Tuning an antibody against a DUF3052 family protein

The surface this antibody covered lies near the N-terminus of a DUF3052 family protein from Actinomycetes. It consists of a strand with backbone available for hydrogen bonding, a short loop, and a helix that mixes small, nonpolar and charged side chains. The structures and binding outcomes described here were all computed, and none was measured.

Target sequence: MVAFHREYARLAGEAAGLVEDLADHAALWIAWPRRAAGHVSDITENGLREVFLPLGVVDVKVAALGEDWSGLKFVRRKENRTENRKENRTENQKEKRRS

Starting antibody variable domains: VH: EVQLVESGGGLVQPGGSLRLSCAASGFTVSNRLMNWVRQAPGKGLEWVGEIEAKLPKSTTHYAESVKGRFTISRDDSKNSLYLQMNSLKTEDTAVYYCARIRSPFVIVSGGNYGEDPWGQGTTVTVSS VL: DIVMTQTPLSLSVTPGQPASISCKSSQSLEIFPGYSSLNWVLQKPGQSPQRLIYEASNRDSGVPDRFSGSGSGTDFTLKISRVEAEDVGVYYCMQTRSYLTFGQGTKLEIK

Folding the sequences together gives this model.
């Protein structure tokens, strides 16, 4: 899942819905205009953390997404995944972490 | 399972009022942009208005044809969306749908794009 | 307001024959390079509207591959390669770039 945003306010308004739709083992990439390519945006790497970390995801990677976009990769925290039932951790239990 | 169920339609005289409800299940209404869309008998689909996700206050927008007469609201405790219709006119006669329409600013590369659920609709008839 | 103009408004097709529906917008629907906020929606008789195509060309899950969407910017097309009886209904293009605006609808009938 990749969400492209140019404005912080719009990003903040959509963030909860994006995380709600995120499958337990899927990644959510947030893309914003890349400063190294000369673009201007009110979105920052730390601003994305302020918006998304409270929603039960954690950032795991920063990357350029082509020449024009910066990207920050989020994944759902382990404790917030459906498969983290107590019984799922025993041997012979079905592995739910395979994507 | 994601579902939307409208209710509250009926027969009302011109100048009257009616409140429609839309009960949602399978997702949190306050996290989403939600829409009302109507369809007059034998006619096409017409957008009525929207309510944005909570931030912490929700912004609403309306089609010009209903502005000042209709109000969209949400009850987070009931996971429900409402359409308050005042000063009803005969041209407001339609089937009314609530719908969750996905934001255009999310692009999914492969896999599931997510659903655009529509309710079954509730009929409003404005007649003398 | 973004105005959506749909042609034709009515289409009568012999089973197994192709159908093509055009949709034009008064403004570009491009959100990002290569991505346009144009959806195709089908309303079968007696049913609620249901999305078939998102982002101009992507089929929803369970939509047969005889349906294809194409176009970008302001000009979009929905094609059905071989029309079947279950395809009857009214087809709408719907833009989501700025609020929601629908085309007038194209009623597809079997002849």
């Amino acid at each position: 899942m990749v969400a492209f945003h140019r404005e912080y306010a719009r990003l903040a308004g959509e963030a909860a819905g994006l995380v709600e739709d995120l499958a337990d083992h899927a990644a959510l990439w947030i893309a914003w205009p890349r400063r190294a390519a000369g673009h201007v945006s009110d979105i920052t790497e730390n601003g994305l953390r302020e918006v998304f970390l409270p929603l039960g995801v954690v950032d795991v990677k920063v990357a350029a997404l082509g020449e024009d976009w910066s990207g920050l990769k989020f994944v759902r925290r382990k404790e917030n995944r459906t498969e983290n039932r107590k019984e799922n951790r025993t041997e012979n239990q079905k592995e739910k972490r395979r994507s | 399972e994601v579902q939307l169920v409208e209710s509250g339609g009926g027969l009302v005289q011109p100048g009257g009022s009616l409140r429609l409800s839309c009960a949602a299940s399978g997702f949190t209404v306050s996290n989403r942009l939600m829409n009302w869309v109507r369809q007059a008998p034998g006619k096409g689909l017409e957008w009525v208005g929207e309510i944005e996700a909570k931030l912490p206050k929700s912004t609403t927008h309306y089609a010009e044809s209903v502005k000042g007469r209709f109000t969209i609201s949400r009850d987070d405790s009931k996971n429900s969306l409402y359409l308050q219709m005042n000063s009803l006119k005969t041209e407001d006669t339609a089937v009314y749908y609530c719908a969750r329409i996905r934001s255009p600013f999310v692009i999914v590369s492969g896999g599931n794009y997510g659903e655009d659920p529509w309710g079954q609709g509730t009929t409003v008839t404005v007649s003398s | 307001d973004i105005v959506m103009t749909q042609t034709p408004l009515s289409l009568s097709v012999t089973p197994g024959q192709p159908a093509s529906i055009s949709c034009k917008s008064s403004q570009s629907l491009e959100i990002f390079p290569g991505y346009s906020s144009l959806n195709w929606v089908l309303q079968k008789p007696g049913q609620s509207p249901q999305r078939l195509i998102y982002e101009a060309s992507n089929r929803d899950s369970g939509v047969p591959d005889r349906f294809s969407g194409s176009g970008s910017g302001t000009d979009f097309t929905l094609k059905i390669s071989r029309v079947e009886a279950e395809d009857v209904g009214v087809y709408y293009c719907m833009q989501t770039r700025s609020y929601l605006t629908f085309g007038q609808g194209t009623k597809l009938e079997i002849k």

Numbering is sequential along each chain. Antibody residues are labelled heavy-chain or light-chain, and unlabelled residues belong to the target. At the start, the third heavy-chain loop paired with the strand at V2 and F4, while the first met the helix around E20 and D21. Each design was built on the best so far, called the working design, and compared with it.

The first mutation was heavy-chain F105→H. The phenylalanine had rested against R10 and shared a backbone hydrogen bond with F4. Carrying histidine, the antibody was predicted to bind better, and this became the working design. Histidine kept those contacts, added a hydrogen bond to the F4 backbone and leaned against H5, while heavy-chain Y113 reached M1. A ring that can also hydrogen bond probably suits this partly polar spot.

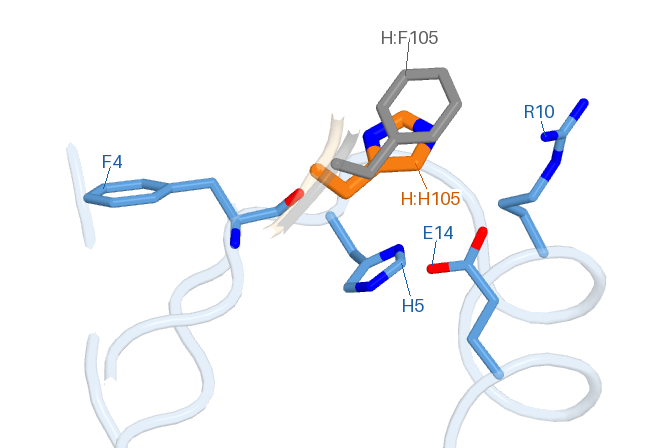
Heavy-chain F105→H, with the old side chain in gray, the new one in orange, and target F4, H5, R10 and E14 in blue. Only one of the repeated predictions is pictured each time, with dashes for its possible hydrogen bonds; only those that persist from model to model count as bonds in the text.

Heavy-chain H105→A removed the ring that lay among F4, H5 and R10. Against the working design, it ranked lower for predicted binding and was dropped. Alanine only grazed A3 and H5, and the hydrogen bonds to F4 disappeared, suggesting that the side chain helps hold the backbone in place. New contacts from heavy-chain L55 to A12 and heavy-chain R102 to D21 apparently could not compensate.

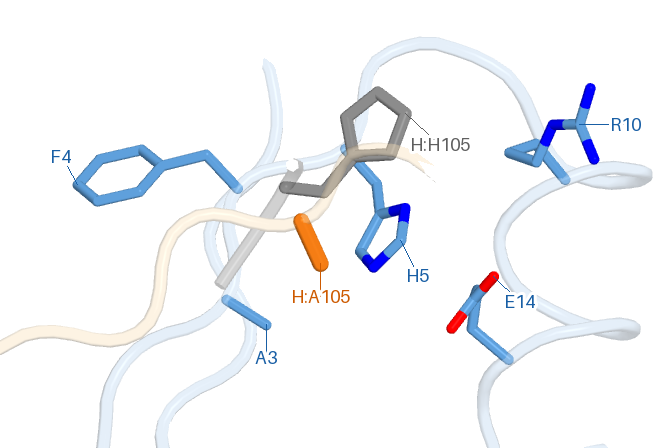
Heavy-chain H105→A beside target A3, F4, H5 and R10.

Heavy-chain G110→D changed a glycine with no lasting target contact. It was expected to leave binding about as it was, and was not kept. The aspartate found no steady partner either, which may be why its charge mattered little.

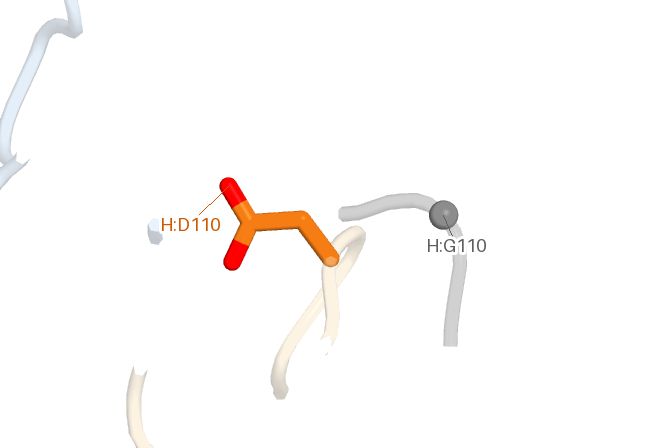
Heavy-chain G110→D, with no target residue near enough to show.

Heavy-chain P56→W put a large ring where proline had touched A12. The prediction was roughly affinity-neutral, so proline stayed. Tryptophan lay against A9, R10 and G13, but the antibody shifted and heavy-chain H105 lost its hydrogen bonds to F4. Gains on the helix may have been cancelled by losses on the strand.

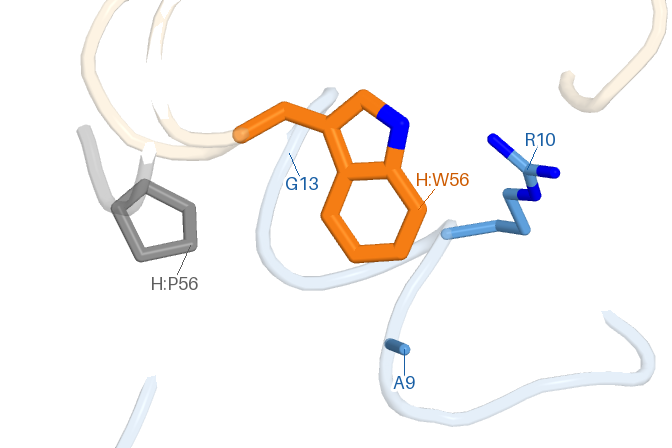
Heavy-chain P56→W near target A9, R10 and G13, with the old antibody laid onto the new pose.

Light-chain F32→E replaced a ring nestled against F4 and W69. With glutamate, modelled binding was essentially unchanged, and the mutation was set aside. The new side chain still touched W69 and formed a salt bridge with R6. Heavy-chain S109 gained a backbone hydrogen bond with V2 while heavy-chain H105 lost its bonds to F4, so this looked like another even trade.

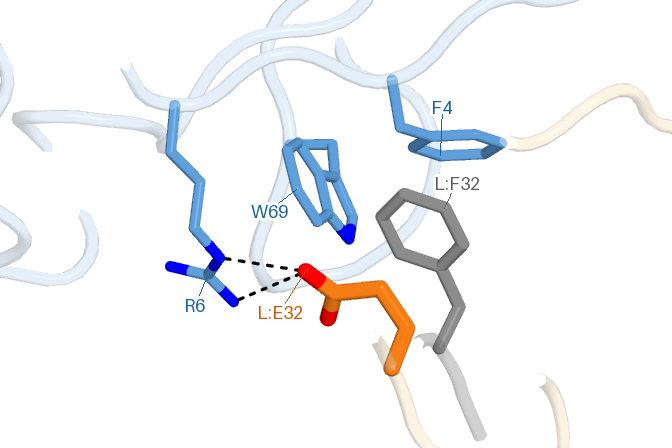
Light-chain F32→E beside target F4, R6 and W69.

The next design combined heavy-chain R32→A + heavy-chain H105→D + light-chain F32→W. The arginine had formed salt bridges with E20 and D21, the histidine had met F4, H5 and R10, and the phenylalanine had touched F4 and W69. It ranked far below the working design for predicted binding and was discarded. The antibody could not be placed reliably, so contacts cannot explain the loss or single out a mutation.

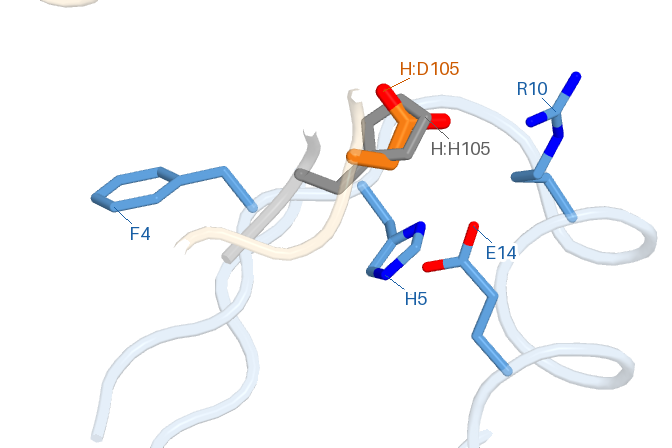
Heavy-chain H105→D near target F4, H5, R10 and E14, with the variant laid onto the earlier pose.

Heavy-chain N31→D altered an asparagine that touched A16 and shared a backbone hydrogen bond with G17. It was expected to weaken binding and was not kept. Aspartate still touched A16 but brought a negative charge close to E20. The antibody shifted and heavy-chain T28 lost a hydrogen bond to E20, plausibly because the acids repelled each other.

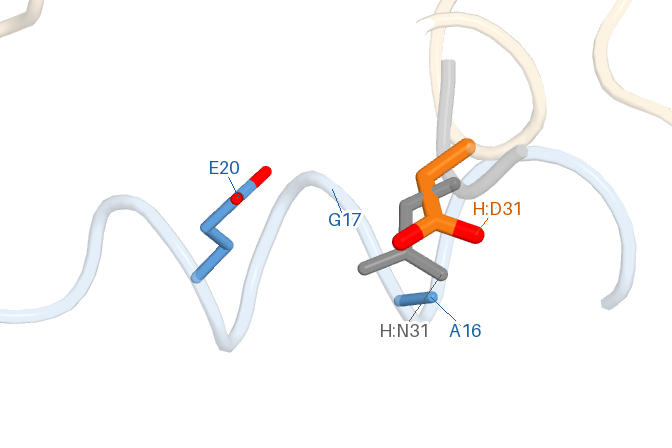
Heavy-chain N31→D beside target A16, G17 and E20.

Then came heavy-chain F27→K + heavy-chain H105→Q + heavy-chain I107→V. The phenylalanine had brushed E20, the histidine had engaged F4, H5 and R10, and the isoleucine had paired with V2 and touched F4. The set was computed to be affinity-reducing and was dropped. Valine kept the isoleucine's contacts, and D21 gained salt bridges to the lysine and to heavy-chain R100 and R102. However, glutamine retained only the backbone pairing with F4, and heavy-chain S103 lost its hydrogen bond to E14. Those losses may have outweighed the new charge pairs.

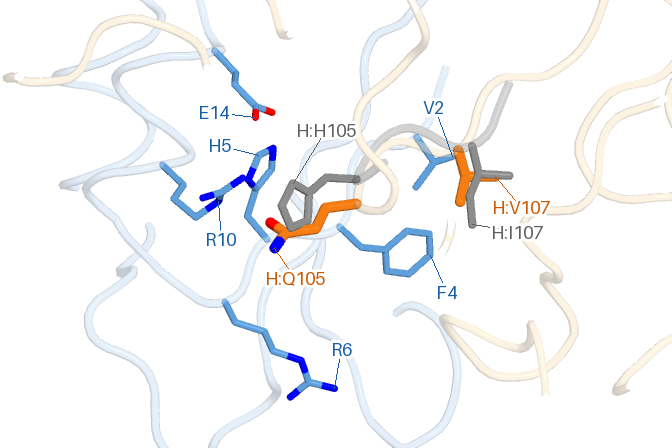
Heavy-chain H105→Q + heavy-chain I107→V near target V2, F4, H5 and R10.

Heavy-chain R32→E reversed the charge of the arginine that lay over G17 and paired with E20 and D21. Carrying it, the antibody was severely impaired in predicted binding, so arginine stayed. No trustworthy arrangement emerged, though repulsion from those target acids is a reasonable guess.

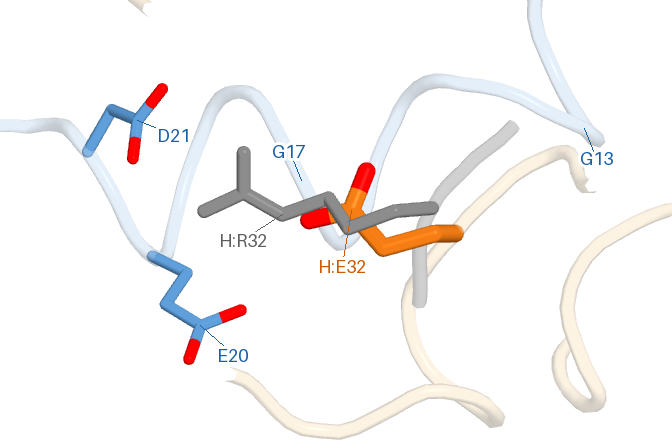
Heavy-chain R32→E with target G13, G17, E20 and D21.

Light-chain I31→L + light-chain S37→A + light-chain N58→K changed residues that had no consistent contact with the target. This design ranked above the working design for predicted binding and replaced it. The leucine's backbone hydrogen bonded to R6, while the alanine and lysine had no steady partners. That bond may have helped, but the contacts explain little and the credit belongs to the set.

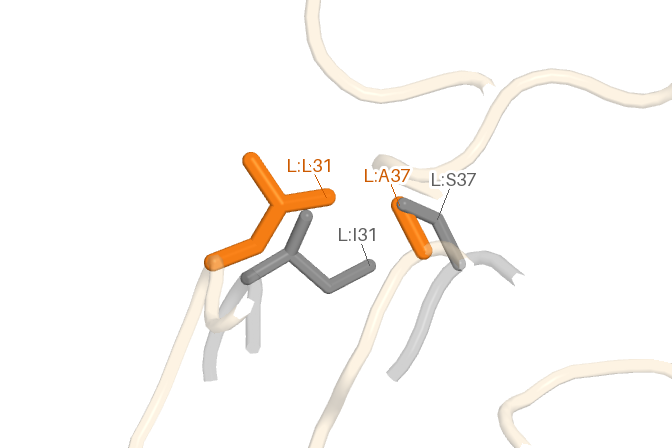
Light-chain I31→L + light-chain S37→A, with no target residue near enough to show.

Heavy-chain R32→Y returned to the arginine at G17, E20 and D21. It was expected to improve binding and was carried forward. Tyrosine lay across those same residues, hydrogen bonding to D21 and the G17 backbone. Positive charge was evidently unnecessary here. Glycine leaves an open patch on a helix, which a flat ring with a polar tip probably fits well.

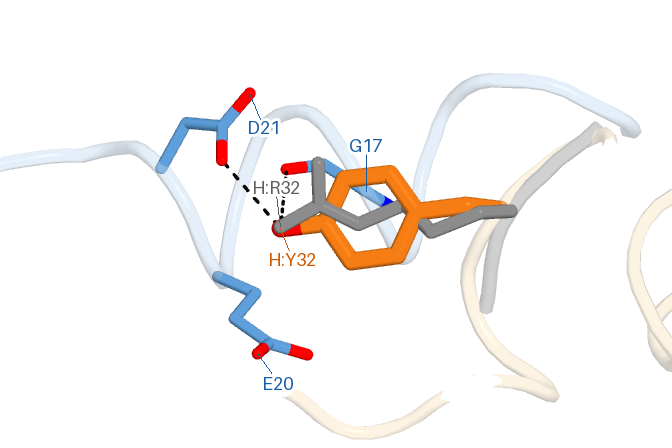
Heavy-chain R32→Y beside target G17, E20 and D21.

Heavy-chain F27→N + heavy-chain H105→D + light-chain F32→W replaced, respectively, a glancing contact with E20, the ring at F4, H5 and R10, and the ring at F4 and W69. The prediction was strongly affinity-reducing, and none was kept. Asparagine still only brushed E20, and tryptophan spread across R6, H39, D68 and W69. Aspartate formed a salt bridge with R6 but sat near the negative E7 and lost the hydrogen bonds to F4, a plausible cause that was not tested alone.

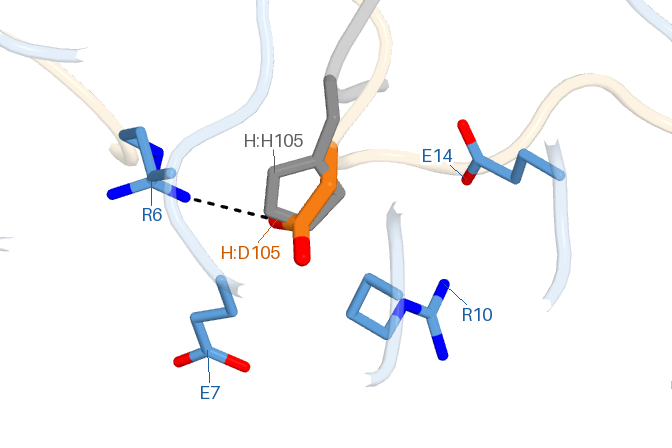
Heavy-chain H105→D near target R6, E7, R10 and E14, with the old antibody laid onto the new pose.

Heavy-chain F27→K + heavy-chain Y32→N + heavy-chain H105→D changed the phenylalanine near E20, the tyrosine over G17, E20 and D21, and the histidine at F4, H5 and R10. With these mutations, modelled binding was much poorer, and the design was discarded. Its placement was too uncertain to interpret, although disturbing the helix and strand contacts together may have been too much.

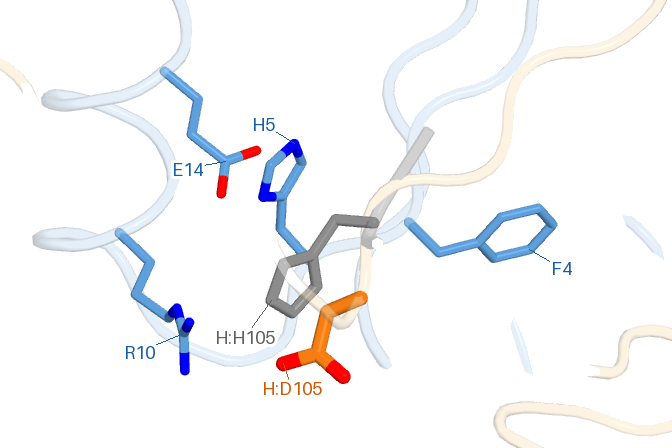
Heavy-chain H105→D with target F4, H5, R10 and E14.

Next was heavy-chain T28→N + heavy-chain A53→G + light-chain F32→R. The threonine's backbone had bonded to E20, the alanine had skimmed G13, and the phenylalanine had touched F4 and W69. It ranked below the working design for predicted binding and was dropped. Each replacement kept its predecessor's contacts, though heavy-chain H105 no longer rested on R10. The contacts offer no clear culprit.

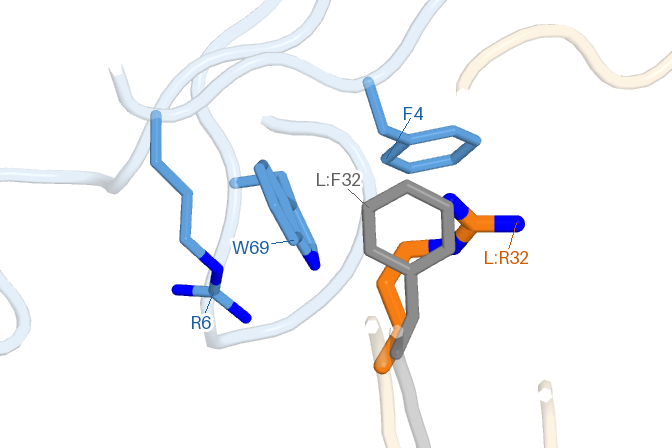
Light-chain F32→R beside target F4, R6 and W69.

Heavy-chain T28→V swapped a hydroxyl for a methyl on the residue whose backbone bonded to E20. It was expected to leave binding much the same, so threonine stayed. Valine preserved the bond and added some packing against E20, consistent with a position that works mainly through its backbone.

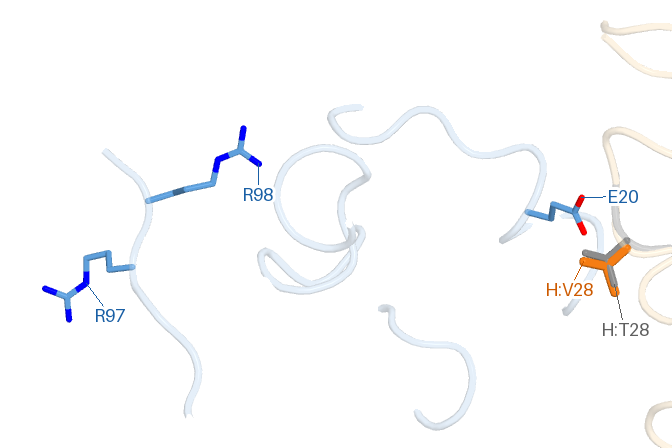
Heavy-chain T28→V near target E20, R97 and R98.

Heavy-chain F27→W + heavy-chain S103→D + light-chain F32→Y altered residues that had, in turn, brushed E20, hydrogen bonded to E14, and touched F4 and W69. The combination was computed to be strongly affinity-reducing and was not kept. Tryptophan remained peripheral, and tyrosine settled against R6 instead. Aspartate paired with R10 but pressed against the negative E14. Repulsion, lost aromatic packing or both could have contributed.

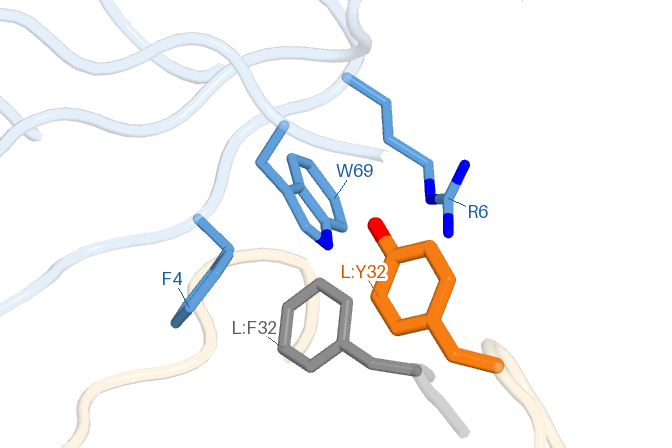
Light-chain F32→Y beside target F4, R6 and W69.

Heavy-chain H105→F + light-chain F32→A + light-chain K58→N changed the histidine at F4, H5 and R10, the ring at F4 and W69, and a lysine without a steady partner. Carrying these, the antibody was predicted to bind far less well, and the working design stood. The restored phenylalanine lacked histidine's extra hydrogen bond to F4, alanine touched W69 but not F4, and asparagine made no lasting contact. The first design suggests that losing histidine contributed, but the other effects cannot be separated.

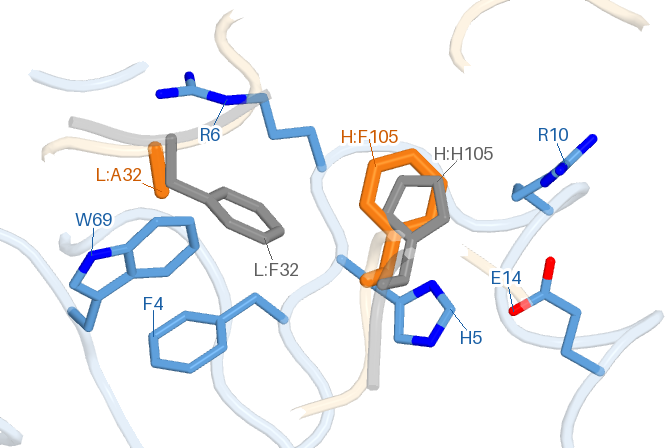
Heavy-chain H105→F + light-chain F32→A near target F4, H5, R10 and W69.

The best design overall carried heavy-chain F105→H + heavy-chain R32→Y + light-chain I31→L + light-chain S37→A + light-chain N58→K. It was predicted to bind far better than the start, with a confidently modelled interface.

Final sequences: VH: EVQLVESGGGLVQPGGSLRLSCAASGFTVSNYLMNWVRQAPGKGLEWVGEIEAKLPKSTTHYAESVKGRFTISRDDSKNSLYLQMNSLKTEDTAVYYCARIRSPHVIVSGGNYGEDPWGQGTTVTVSS VL: DIVMTQTPLSLSVTPGQPASISCKSSQSLELFPGYSALNWVLQKPGQSPQRLIYEASKRDSGVPDRFSGSGSGTDFTLKISRVEAEDVGVYYCMQTRSYLTFGQGTKLEIK

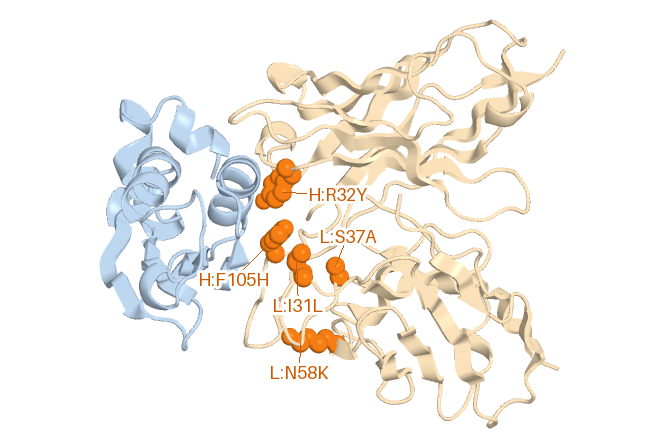
The final complex, with the target in pale blue, the antibody in pale orange and the mutated side chains as orange spheres.

The predictions favor a binder that holds both strand and helix. On the strand, that means backbone pairing from heavy-chain positions 105 and 107 to F4 and V2, with histidine at the former to pack and hydrogen bond at once. On the helix, they favor tyrosine at heavy-chain 32, covering G17 and bonding to D21, supported by neutral polar residues at heavy-chain 31 and 103 and nonpolar heavy-chain V106 against L18. The retained light-chain mutations are favored as a group. Light-chain F32 covers F4 and W69, although glutamate did about as well there, and heavy-chain 28, 56 and 110 each tolerated the single mutation tried.

The predictions argue against acids at heavy-chain 31 and 32, which face E20 and D21, and against stripping the ring from heavy-chain 105. Aspartate at heavy-chain 103 or 105 also looks risky, though it was tried only in combinations. New salt bridges were a poor guide to predicted binding on this surface, where close packing combined with hydrogen bonds fared better.